# Computed binding of minibinder variants to DfrA

The target is DfrA.

Target sequence: MKELTTDEAPDSIGPFSQGVVSGDRIYVSGQGPVDPETGEVISGTPGEQTERTLKNIEAILEAGDASLADVVKATVFLKDMRYYDEVNEVYGEHMSSPYPARSAVEVVKLPVDIDVEIEVVAEV

Starting minibinder, the first reference: GLTPAQEREVIRVRKWQQDNLPPAVDAYLRANGISVDDLEARREVKRMVNRSRAAQAKALERRLAAQ

The predicted pose of the binder on its target:
Amino acid sequence: MKELTTDEAPDSIGPFSQGVVSGDRIYVSGQGPVDPETGEVISGTPGEQTERTLKNIEAILEAGDASLADVVKATVFLKDMRYYDEVNEVYGEHMSSPYPARSAVEVVKLPVDIDVEIEVVAEV
Amino acid sequence: GLTPAQEREVIRVRKWQQDNLPPAVDAYLRANGISVDDLEARREVKRMVNRSRAAQAKALERRLAAQ
Repeated sequence: MKELTTDEAPDSIGPFSQGVVSGDRIYVSGQGPVDPETGEVISGTPGEQTERTLKNIEAILEAGDASLADVVKATVFLKDMRYYDEVNEVYGEHMSSPYPARSAVEVVKLPVDIDVEIEVVAEV
Repeated sequence: GLTPAQEREVIRVRKWQQDNLPPAVDAYLRANGISVDDLEARREVKRMVNRSRAAQAKALERRLAAQ
């Protein structure tokens, strides 16, 4: 198992990696809309948060010589299911067909005060 | 940083790179006489193309930021 790290995504604060390579897969920890330069949650709509989140995922994938096109599974965590359509619109602007397999769920609470978190699995 | 319009341009380029990844890998394999069905070779070429395109997208960002 190989750890992936990049300064272009938020630092891992806790007992987890930004991403790992194991076999022919990259596993990316759930990312939120955190600015990698400041370490702060961005101000923004759920859509703007989704864009920041996907940029963070993209940066981690690039550390493993992968891109969003290599994502095969995504899990979307929403603070409120009413954000679903807005999140989907932005998600669709960044992801490519054929789209990853996906679940989307509403959660009671996320570790930080954010509207969206996304974790992905990609092929190498 | 980038203006909103410049950010949209970078996003469009990255989206095109993603959509064009399979045919770019195929083209490289064919140009080098490698079977497009050789899965290990495809994986290596895909990593190389992704790395090159990430560098190209970063170069575009720097160019736009300098305007």

Every structure and every binding outcome reported here was generated by a structure prediction model; none was measured.

## E7V/R8E/R51F

Given E7V/R8E/R51F, the model expected strongly diminished binding, and the starting design remained the reference. Glu7 and Arg8 sit on the binder's first helix, Arg51 on its second. In the reference, Glu7 formed a salt bridge with target Lys55, although it also lay near the like-charged Glu51. Arg8 bridged target Glu51 and Glu93, and Arg51 bridged and packed against target Asp65. The variant could not be placed reliably on the target, so its new contacts are unknown. A likely contributor is charge: Val7 and Phe51 cannot form salt bridges, and Glu8 would bring a negative charge towards two target acids. The three effects cannot be separated.

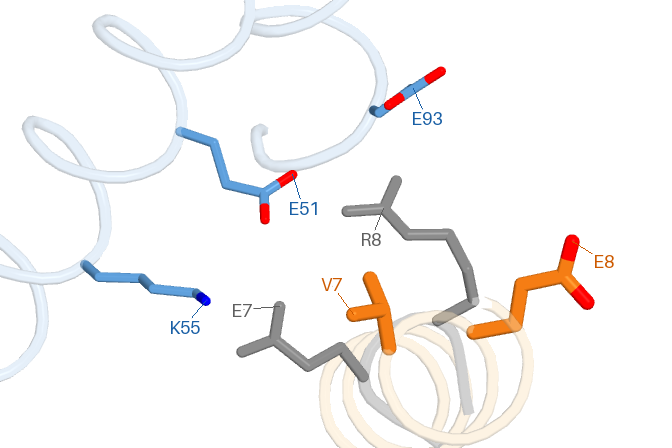
E7V and R8E, with the variant laid onto the earlier design's pose; old side chains are gray, new ones orange, and target residues Glu51, Lys55 and Glu93 blue. Only one of the repeated predictions is pictured each time, with dashes for its possible hydrogen bonds; the description keeps to bonds found in a majority of the models.

## Q18Y/D19E

Following Q18Y/D19E, the binder–target complex showed improved predicted binding, and this variant became the reference. Both residues are on helix 1. Gln18 had packed on target Leu68 and Ala69 and hydrogen-bonded to Ser96 and the backbone of His94. Tyr18 gave up those hydrogen bonds but gained one to Glu58, and it packed on Ser67 as well as Leu68 and Ala69. Residue 19 exchanged a hydrogen bond to Ser96 for packing against it. Nearby, binder Leu21 now packed on Ala69. The larger aromatic side chain probably suited this partly nonpolar patch, though the contribution of D19E was not isolated.

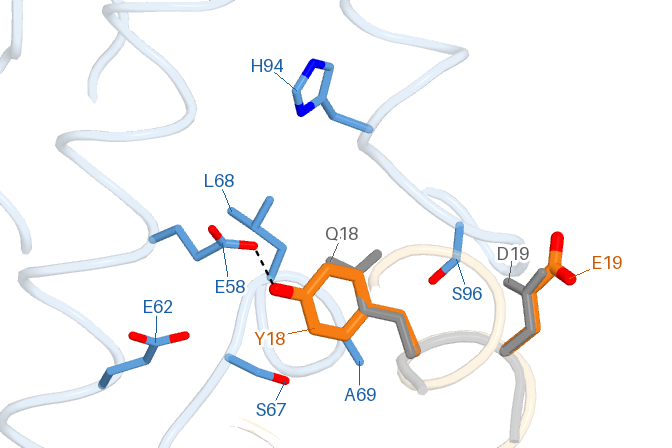
Q18Y and D19E, with target residues Glu58, Glu62, Ser67, Leu68, Ala69, His94 and Ser96.

## Y18T/A27E

Due to Y18T/A27E, the interaction was predicted to be undermined, and the reference was retained. Tyr18 had combined a hydrogen bond to target Glu58 with packing on Ser67, Leu68 and Ala69. Thr18 packed only on Ala69 and Ser96. Residue 27, also on helix 1, had no steady target contact as either Ala or Glu. The loss of aromatic surface at position 18 is therefore the more plausible reason for the decline, although a less direct effect of A27E cannot be excluded.

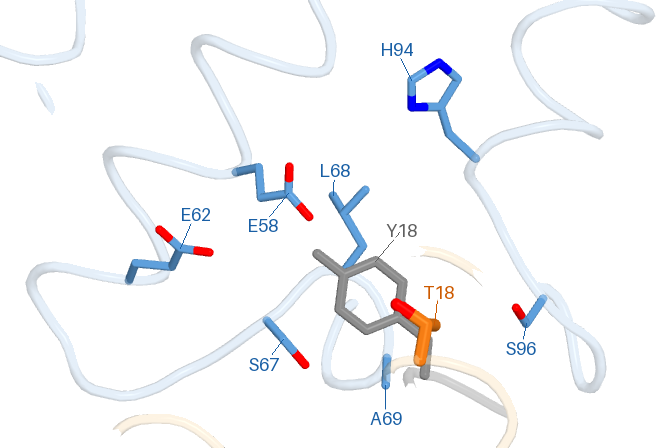
Y18T, with target residues Glu58, Glu62, Ser67, Leu68, Ala69, His94 and Ser96.

## R8E/N50F

With R8E/N50F on the binder, predicted binding was far down against the reference, which stayed in place. Arg8 no longer had a steady target contact in this reference. Asn50, on helix 2, was much more engaged: it hydrogen-bonded to target Ser67, Asp70 and the backbone of Asp65, and packed on Asp65 and Ala66. No reliable placement was obtained for the variant. Phe50 has no side-chain group suited to replacing Asn50's hydrogen bonds, which may have contributed. The reversal of charge at position 8 could also have mattered, and the two were not tested apart.

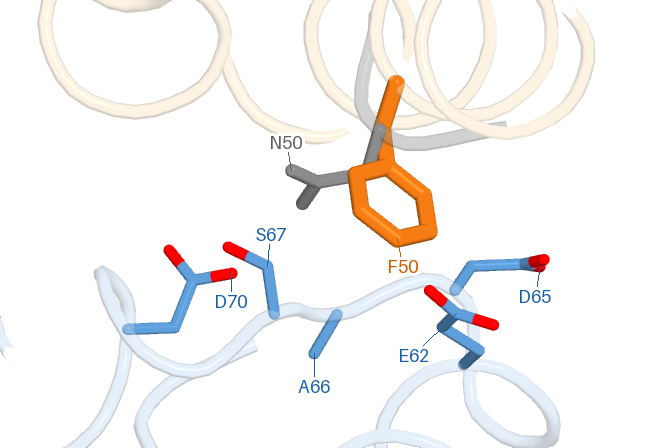
N50F, with target residues Glu62, Asp65, Ala66, Ser67 and Asp70.

## E7D/Y18V

Given E7D/Y18V, the model expected diminished binding, so neither substitution was carried forward. Asp7 preserved the salt bridge to target Lys55 and remained close to the like-charged Glu51. Val18 still packed on Leu68 and Ala69, but it lost the contact with Ser67 and the hydrogen bond to Glu58. Elsewhere, binder Lys46 lost its hydrogen bond to the backbone of Val124. The contacts point towards position 18, where Val is smaller than Tyr and has no hydroxyl, but the shorter acid at position 7 may also have had a cost.

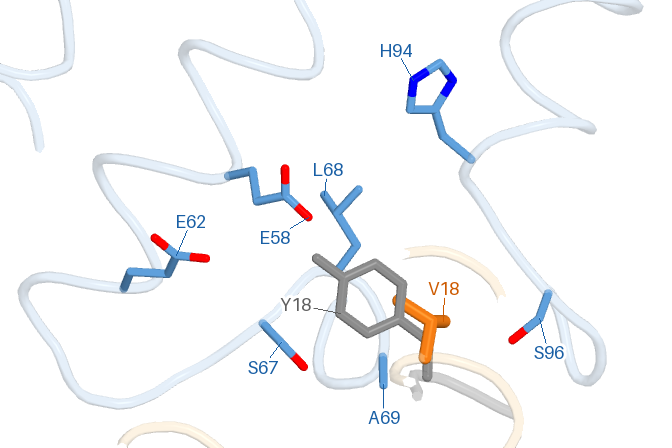
Y18V, with target residues Glu58, Glu62, Ser67, Leu68, Ala69, His94 and Ser96.

## L39R/R53N

Following L39R/R53N, the binder–target complex showed improved predicted binding, and the variant became the new reference. Both positions are on helix 2, and neither original side chain had a steady target contact. Arg39 formed a new salt bridge with target Asp24, whereas Asn53 remained without contact. The added pairing of opposite charges offers a reasonable explanation for the gain. It does not prove that L39R acted alone, since R53N was present throughout.

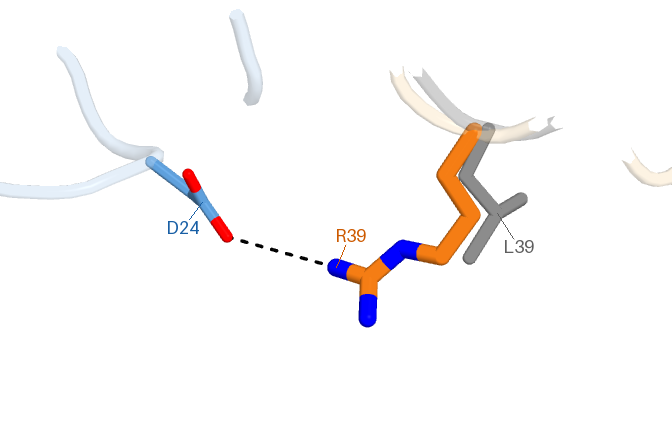
L39R, with target residue Asp24.

## I11R/Y18R/S52A

Due to I11R/Y18R/S52A, the interaction was predicted to be undermined, and the reference was unchanged. On helix 1, Ile11 had packed on target His94; Arg11 kept that contact and added a salt bridge to Glu51. Arg18 replaced Tyr18's hydrogen bond to Glu58 with a salt bridge, packed on Leu68, Ala69 and His94, and hydrogen-bonded to the backbone of His94. Residue 52, on helix 2, had no steady contact before or after. The contacts do not explain this result: the variant gained polar interactions yet ranked lower. Losing Tyr18's aromatic ring may have been one cost.

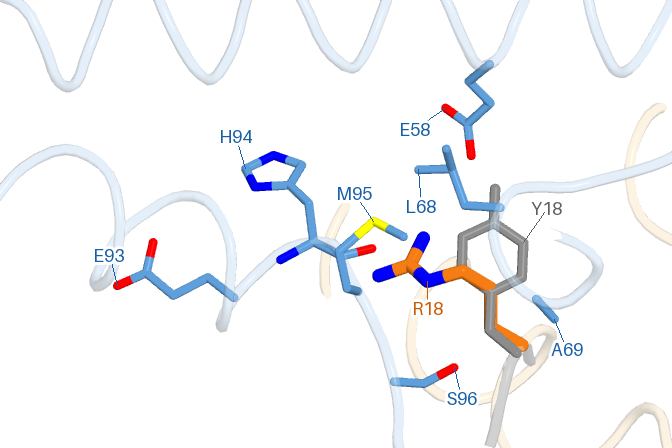
Y18R, with target residues Glu58, Leu68, Ala69, Glu93, His94, Met95 and Ser96.

## R14L/R47E

With R14L/R47E on the binder, predicted binding was far down against the reference, which was kept. Arg14, on helix 1, had formed salt bridges with target Glu58 and Glu62. Arg47, on helix 2, had bridged and packed on Asp65. The variant had no dependable placement. Leu14 cannot make the original salt bridges, and Glu47 would put a negative charge where the reference met an acid. Both changes remove favorable charge pairing, so either or both could underlie the large decline.

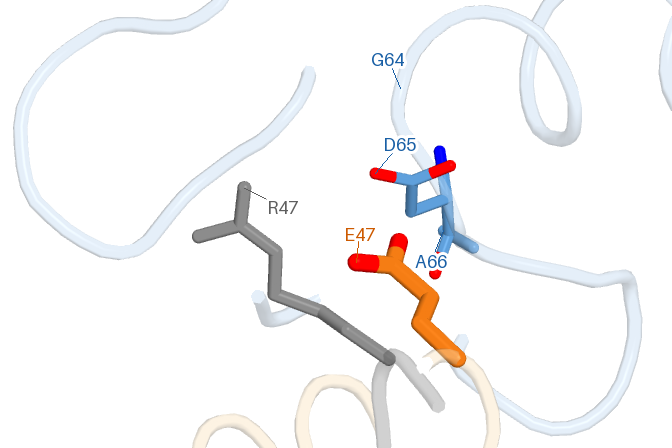
R47E, with the variant laid onto the earlier design's pose and target residues Gly64, Asp65 and Ala66.

## R14Q/R51Q

Given R14Q/R51Q, the model expected greatly diminished binding, and the reference was retained. The original arginines worked at separate acidic sites: Arg14 bridged target Glu58 and Glu62 from helix 1, while Arg51 bridged and packed on Asp65 from helix 2. Here too, the altered binder could not be positioned with confidence. Gln is polar but uncharged, so neither replacement could preserve a salt bridge. That shared loss of charge is a plausible reason, but the variant does not show which position mattered more.

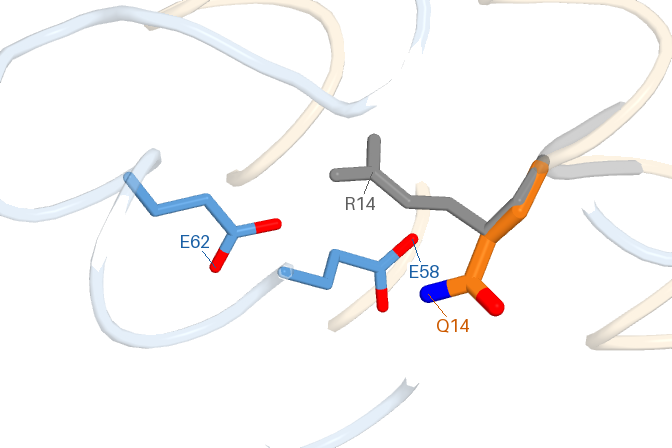
R14Q, with the variant laid onto the earlier design's pose and target residues Glu58 and Glu62.

## E7Y/Y18E

Following E7Y/Y18E, the binder–target complex showed severely impaired predicted binding, and the reference stayed. Tyr7 replaced Glu7's salt bridge to target Lys55 with packing on Glu51 and Lys55 and a hydrogen bond to His94. Glu18 packed on Ala69 and hydrogen-bonded to Ser96, but lay close to the like-charged Glu58. Binder Arg47 also lost its salt bridge with Asp65. Unfavorable charge at position 18 probably contributed, together with the lost packing on Ser67 and Leu68. The effect of E7Y remains unresolved.

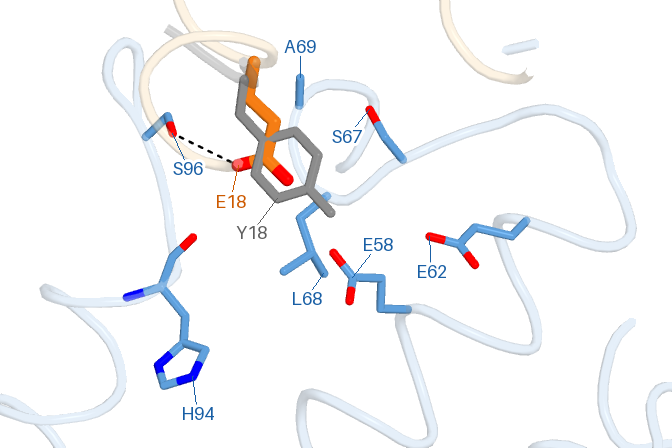
Y18E, with target residues Glu58, Glu62, Ser67, Leu68, Ala69, His94 and Ser96.

## K15I/N50R

Due to K15I/N50R, the interaction was predicted to be heavily undermined, and neither substitution was adopted. Lys15, on helix 1, had hydrogen-bonded to the backbone of target Gly92. Asn50, on helix 2, had its hydrogen bonds to Ser67, Asp70 and the backbone of Asp65, along with packing on Asp65 and Ala66. The variant's position on the target was not reliably resolved. Ile15 cannot replace a side-chain hydrogen bond, while Arg50 is much larger than Asn50. Arg's positive charge might have seemed compatible with the nearby acids, but it did not rescue the combination.

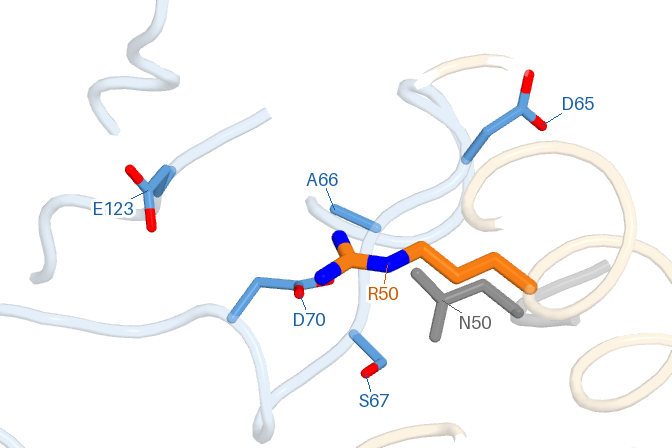
N50R, with the variant laid onto the earlier design's pose and target residues Asp65, Ala66, Ser67, Asp70 and Glu123.

## E19H/R43K

With E19H/R43K on the binder, predicted binding was about level with the reference, which was not replaced. Glu19, on helix 1, had only marginal contact with target Ser96; His19 touched Ser96 and Ser97 just as lightly. On helix 2, Arg43 had packed on Val124. Lys43 kept that packing and added a salt bridge to Asp24. The retained positive charge and packing may explain why R43K was tolerated, but the extra salt bridge brought no clear predicted gain.

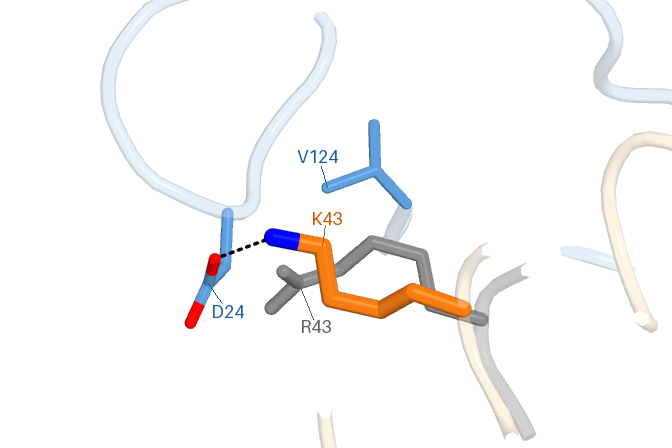
R43K, with target residues Asp24 and Val124.

## I11Q/A54M

Given I11Q/A54M, the model expected diminished binding, and the reference was kept. Gln11 still packed on target His94 and gained a hydrogen bond to the backbone of Glu93. On helix 2, Met54 packed on Glu62, as Ala54 had done. No listed contact was lost, so the interface does not explain the decline. Replacing nonpolar Ile with polar Gln may have carried a cost, but the bulkier Met54 is an equally open possibility.

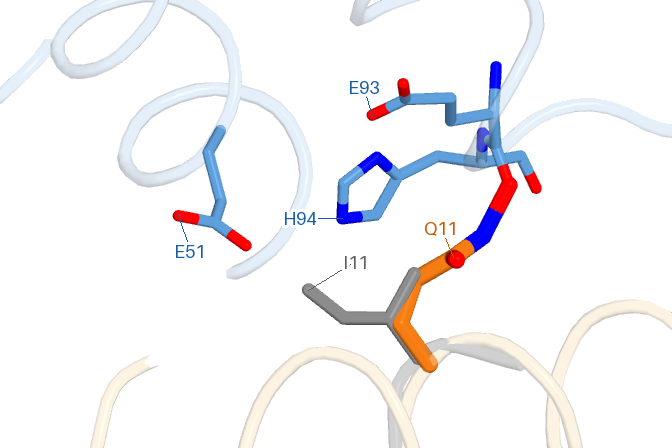
I11Q, with target residues Glu51, Glu93 and His94.

## R14K/K15N

Following R14K/K15N, the binder–target complex showed impaired predicted binding, and the reference remained in place. Both substitutions are on helix 1. Lys14 packed on target Glu58 and kept a salt bridge with it, but lost the one to Glu62. Asn15 hydrogen-bonded to the backbone of Glu93 instead of Gly92. Tyr18 gained packing on Ser96, while Leu21 lost its contact with Ala69. The reduced charge pairing at position 14 is one plausible reason, but the shorter, neutral side chain at position 15 could also have contributed.

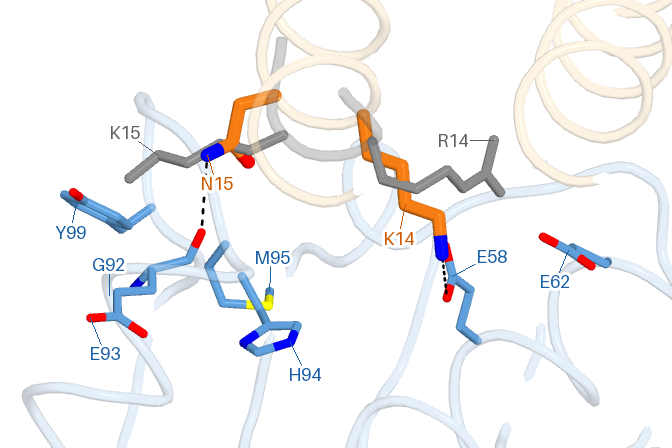
K15N and R14K, with target residues Glu58, Glu62, Gly92, Glu93, His94, Met95 and Tyr99.

## K15H/N50S

Due to K15H/N50S, the interaction was predicted to be undermined, and the reference was unchanged. His15 exchanged Lys15's hydrogen bond to the backbone of Gly92 for hydrogen bonds to the backbones of Glu93 and His94. Ser50 kept only a faint contact with Asp65, losing Asn50's hydrogen bonds and its packing on Ala66. Tyr18 also lost its hydrogen bond to Glu58 and its packing on Leu68. Ser is smaller than Asn, which may account for the sparse contacts at position 50, but the overall decline cannot be assigned to that change alone.

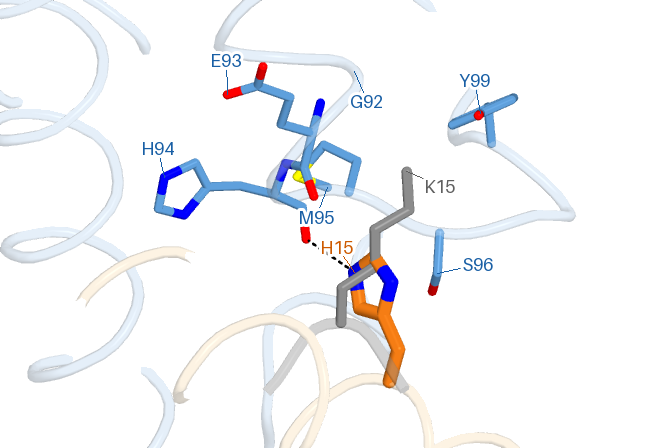
K15H, with target residues Gly92, Glu93, His94, Met95, Ser96 and Tyr99.

## R43I/R47Y

With R43I/R47Y on the binder, predicted binding was far down against the reference, which was retained. Both residues are on helix 2. Ile43 preserved the packing on target Val124. Tyr47 packed on Asp65 and Val124 but could not reproduce Arg47's salt bridge to Asp65. The loss of positive charge beside that acid is the clearest candidate for the decline. Packing alone evidently did not compensate, although R43I also removed a positive charge and its share is unknown.

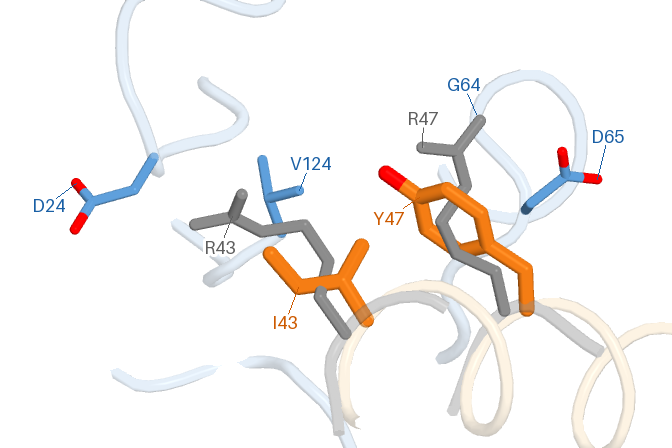
R47Y and R43I, with target residues Asp24, Gly64, Asp65 and Val124.

## V13F/P22E/N32H

Given V13F/P22E/N32H, the model expected improved binding, and all three substitutions entered the new reference. The positions are on helix 1, and none of the original residues had a steady target contact. Phe13 and His32 likewise made none. Glu22 came near target Asp70, a pairing of like charges that would not by itself be expected to help. The contacts therefore do not explain the gain. An effect within the binder is possible, but nothing here shows which substitution was responsible.

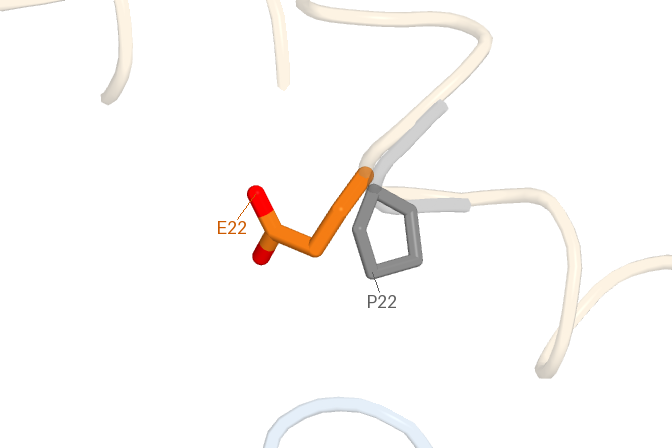
P22E, with no target residue close enough to be drawn.

## K15H/Y18T

Following K15H/Y18T, the binder–target complex showed impaired predicted binding, and the reference was kept. His15 packed on target Glu93 and His94 and hydrogen-bonded to the backbones of Glu93 and Met95, in place of Lys15's hydrogen bond to the backbone of Gly92. Thr18 retained only the packing on Ala69, losing Tyr18's hydrogen bond to Glu58 and its contacts with Ser67 and Leu68. The smaller, nonaromatic residue at position 18 probably contributed; the new contacts at position 15 did not offset the combined cost.

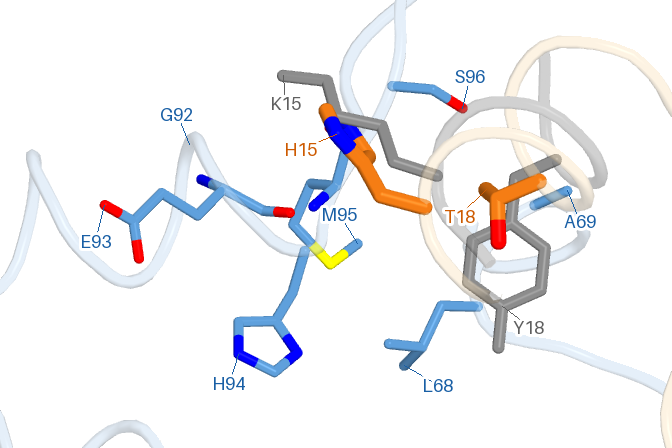
Y18T and K15H, with target residues Leu68, Ala69, Gly92, Glu93, His94, Met95 and Ser96.

## Final design

The best design overall was the V13F/P22E/N32H variant, which also carried Q18Y/D19E and L39R/R53N. Its predicted binding was far better than that of the starting design, and its modelled interface was confident.

Final sequence: GLTPAQEREVIRFRKWQYENLEPAVDAYLRAHGISVDDREARREVKRMVNRSNAAQAKALERRLAAQ

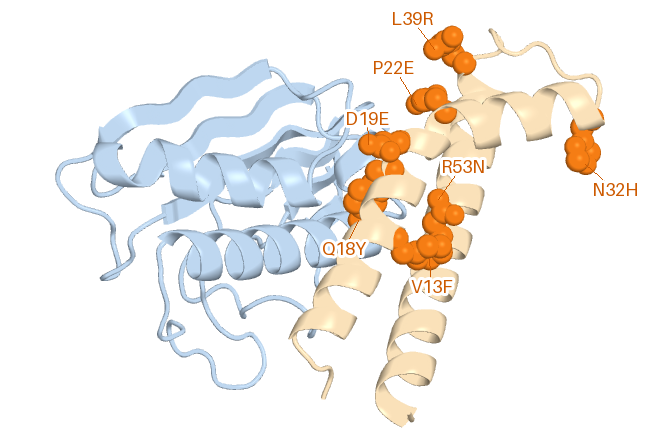
The whole final complex, with the target pale blue, the binder pale orange, and side chains that differ from the start shown as orange spheres.

## What DfrA wants from a binder

The predictions favored a two-helix interface with positive side chains facing the target's acids. Arg14 served Glu58 and Glu62, while Arg47 and Arg51 served Asp65. Neutral or acidic replacements at these positions all appeared in much weaker variants, and even R14K belonged to a weaker pair. Lys46, which was never varied, bridged Asp70. At position 43, Lys appeared tolerable. Arg39, facing Asp24, accompanied an improvement. Glu8 is best avoided near Glu51 and Glu93, while an acid at position 7 can pair with Lys55.

Position 18 favored Tyr, which joined packing on Ser67, Leu68 and Ala69 to a hydrogen bond with Glu58; variants with Thr, Val, Arg or Glu there all ranked lower. Position 50 favored Asn, a compact polar residue, over Phe, Arg or Ser. Ile11 and Lys15 also appeared worth keeping, though the reasons are less clear. Because every variant combined substitutions, these preferences are predicted tendencies rather than isolated effects. Added contacts alone were not a dependable guide to better predicted binding.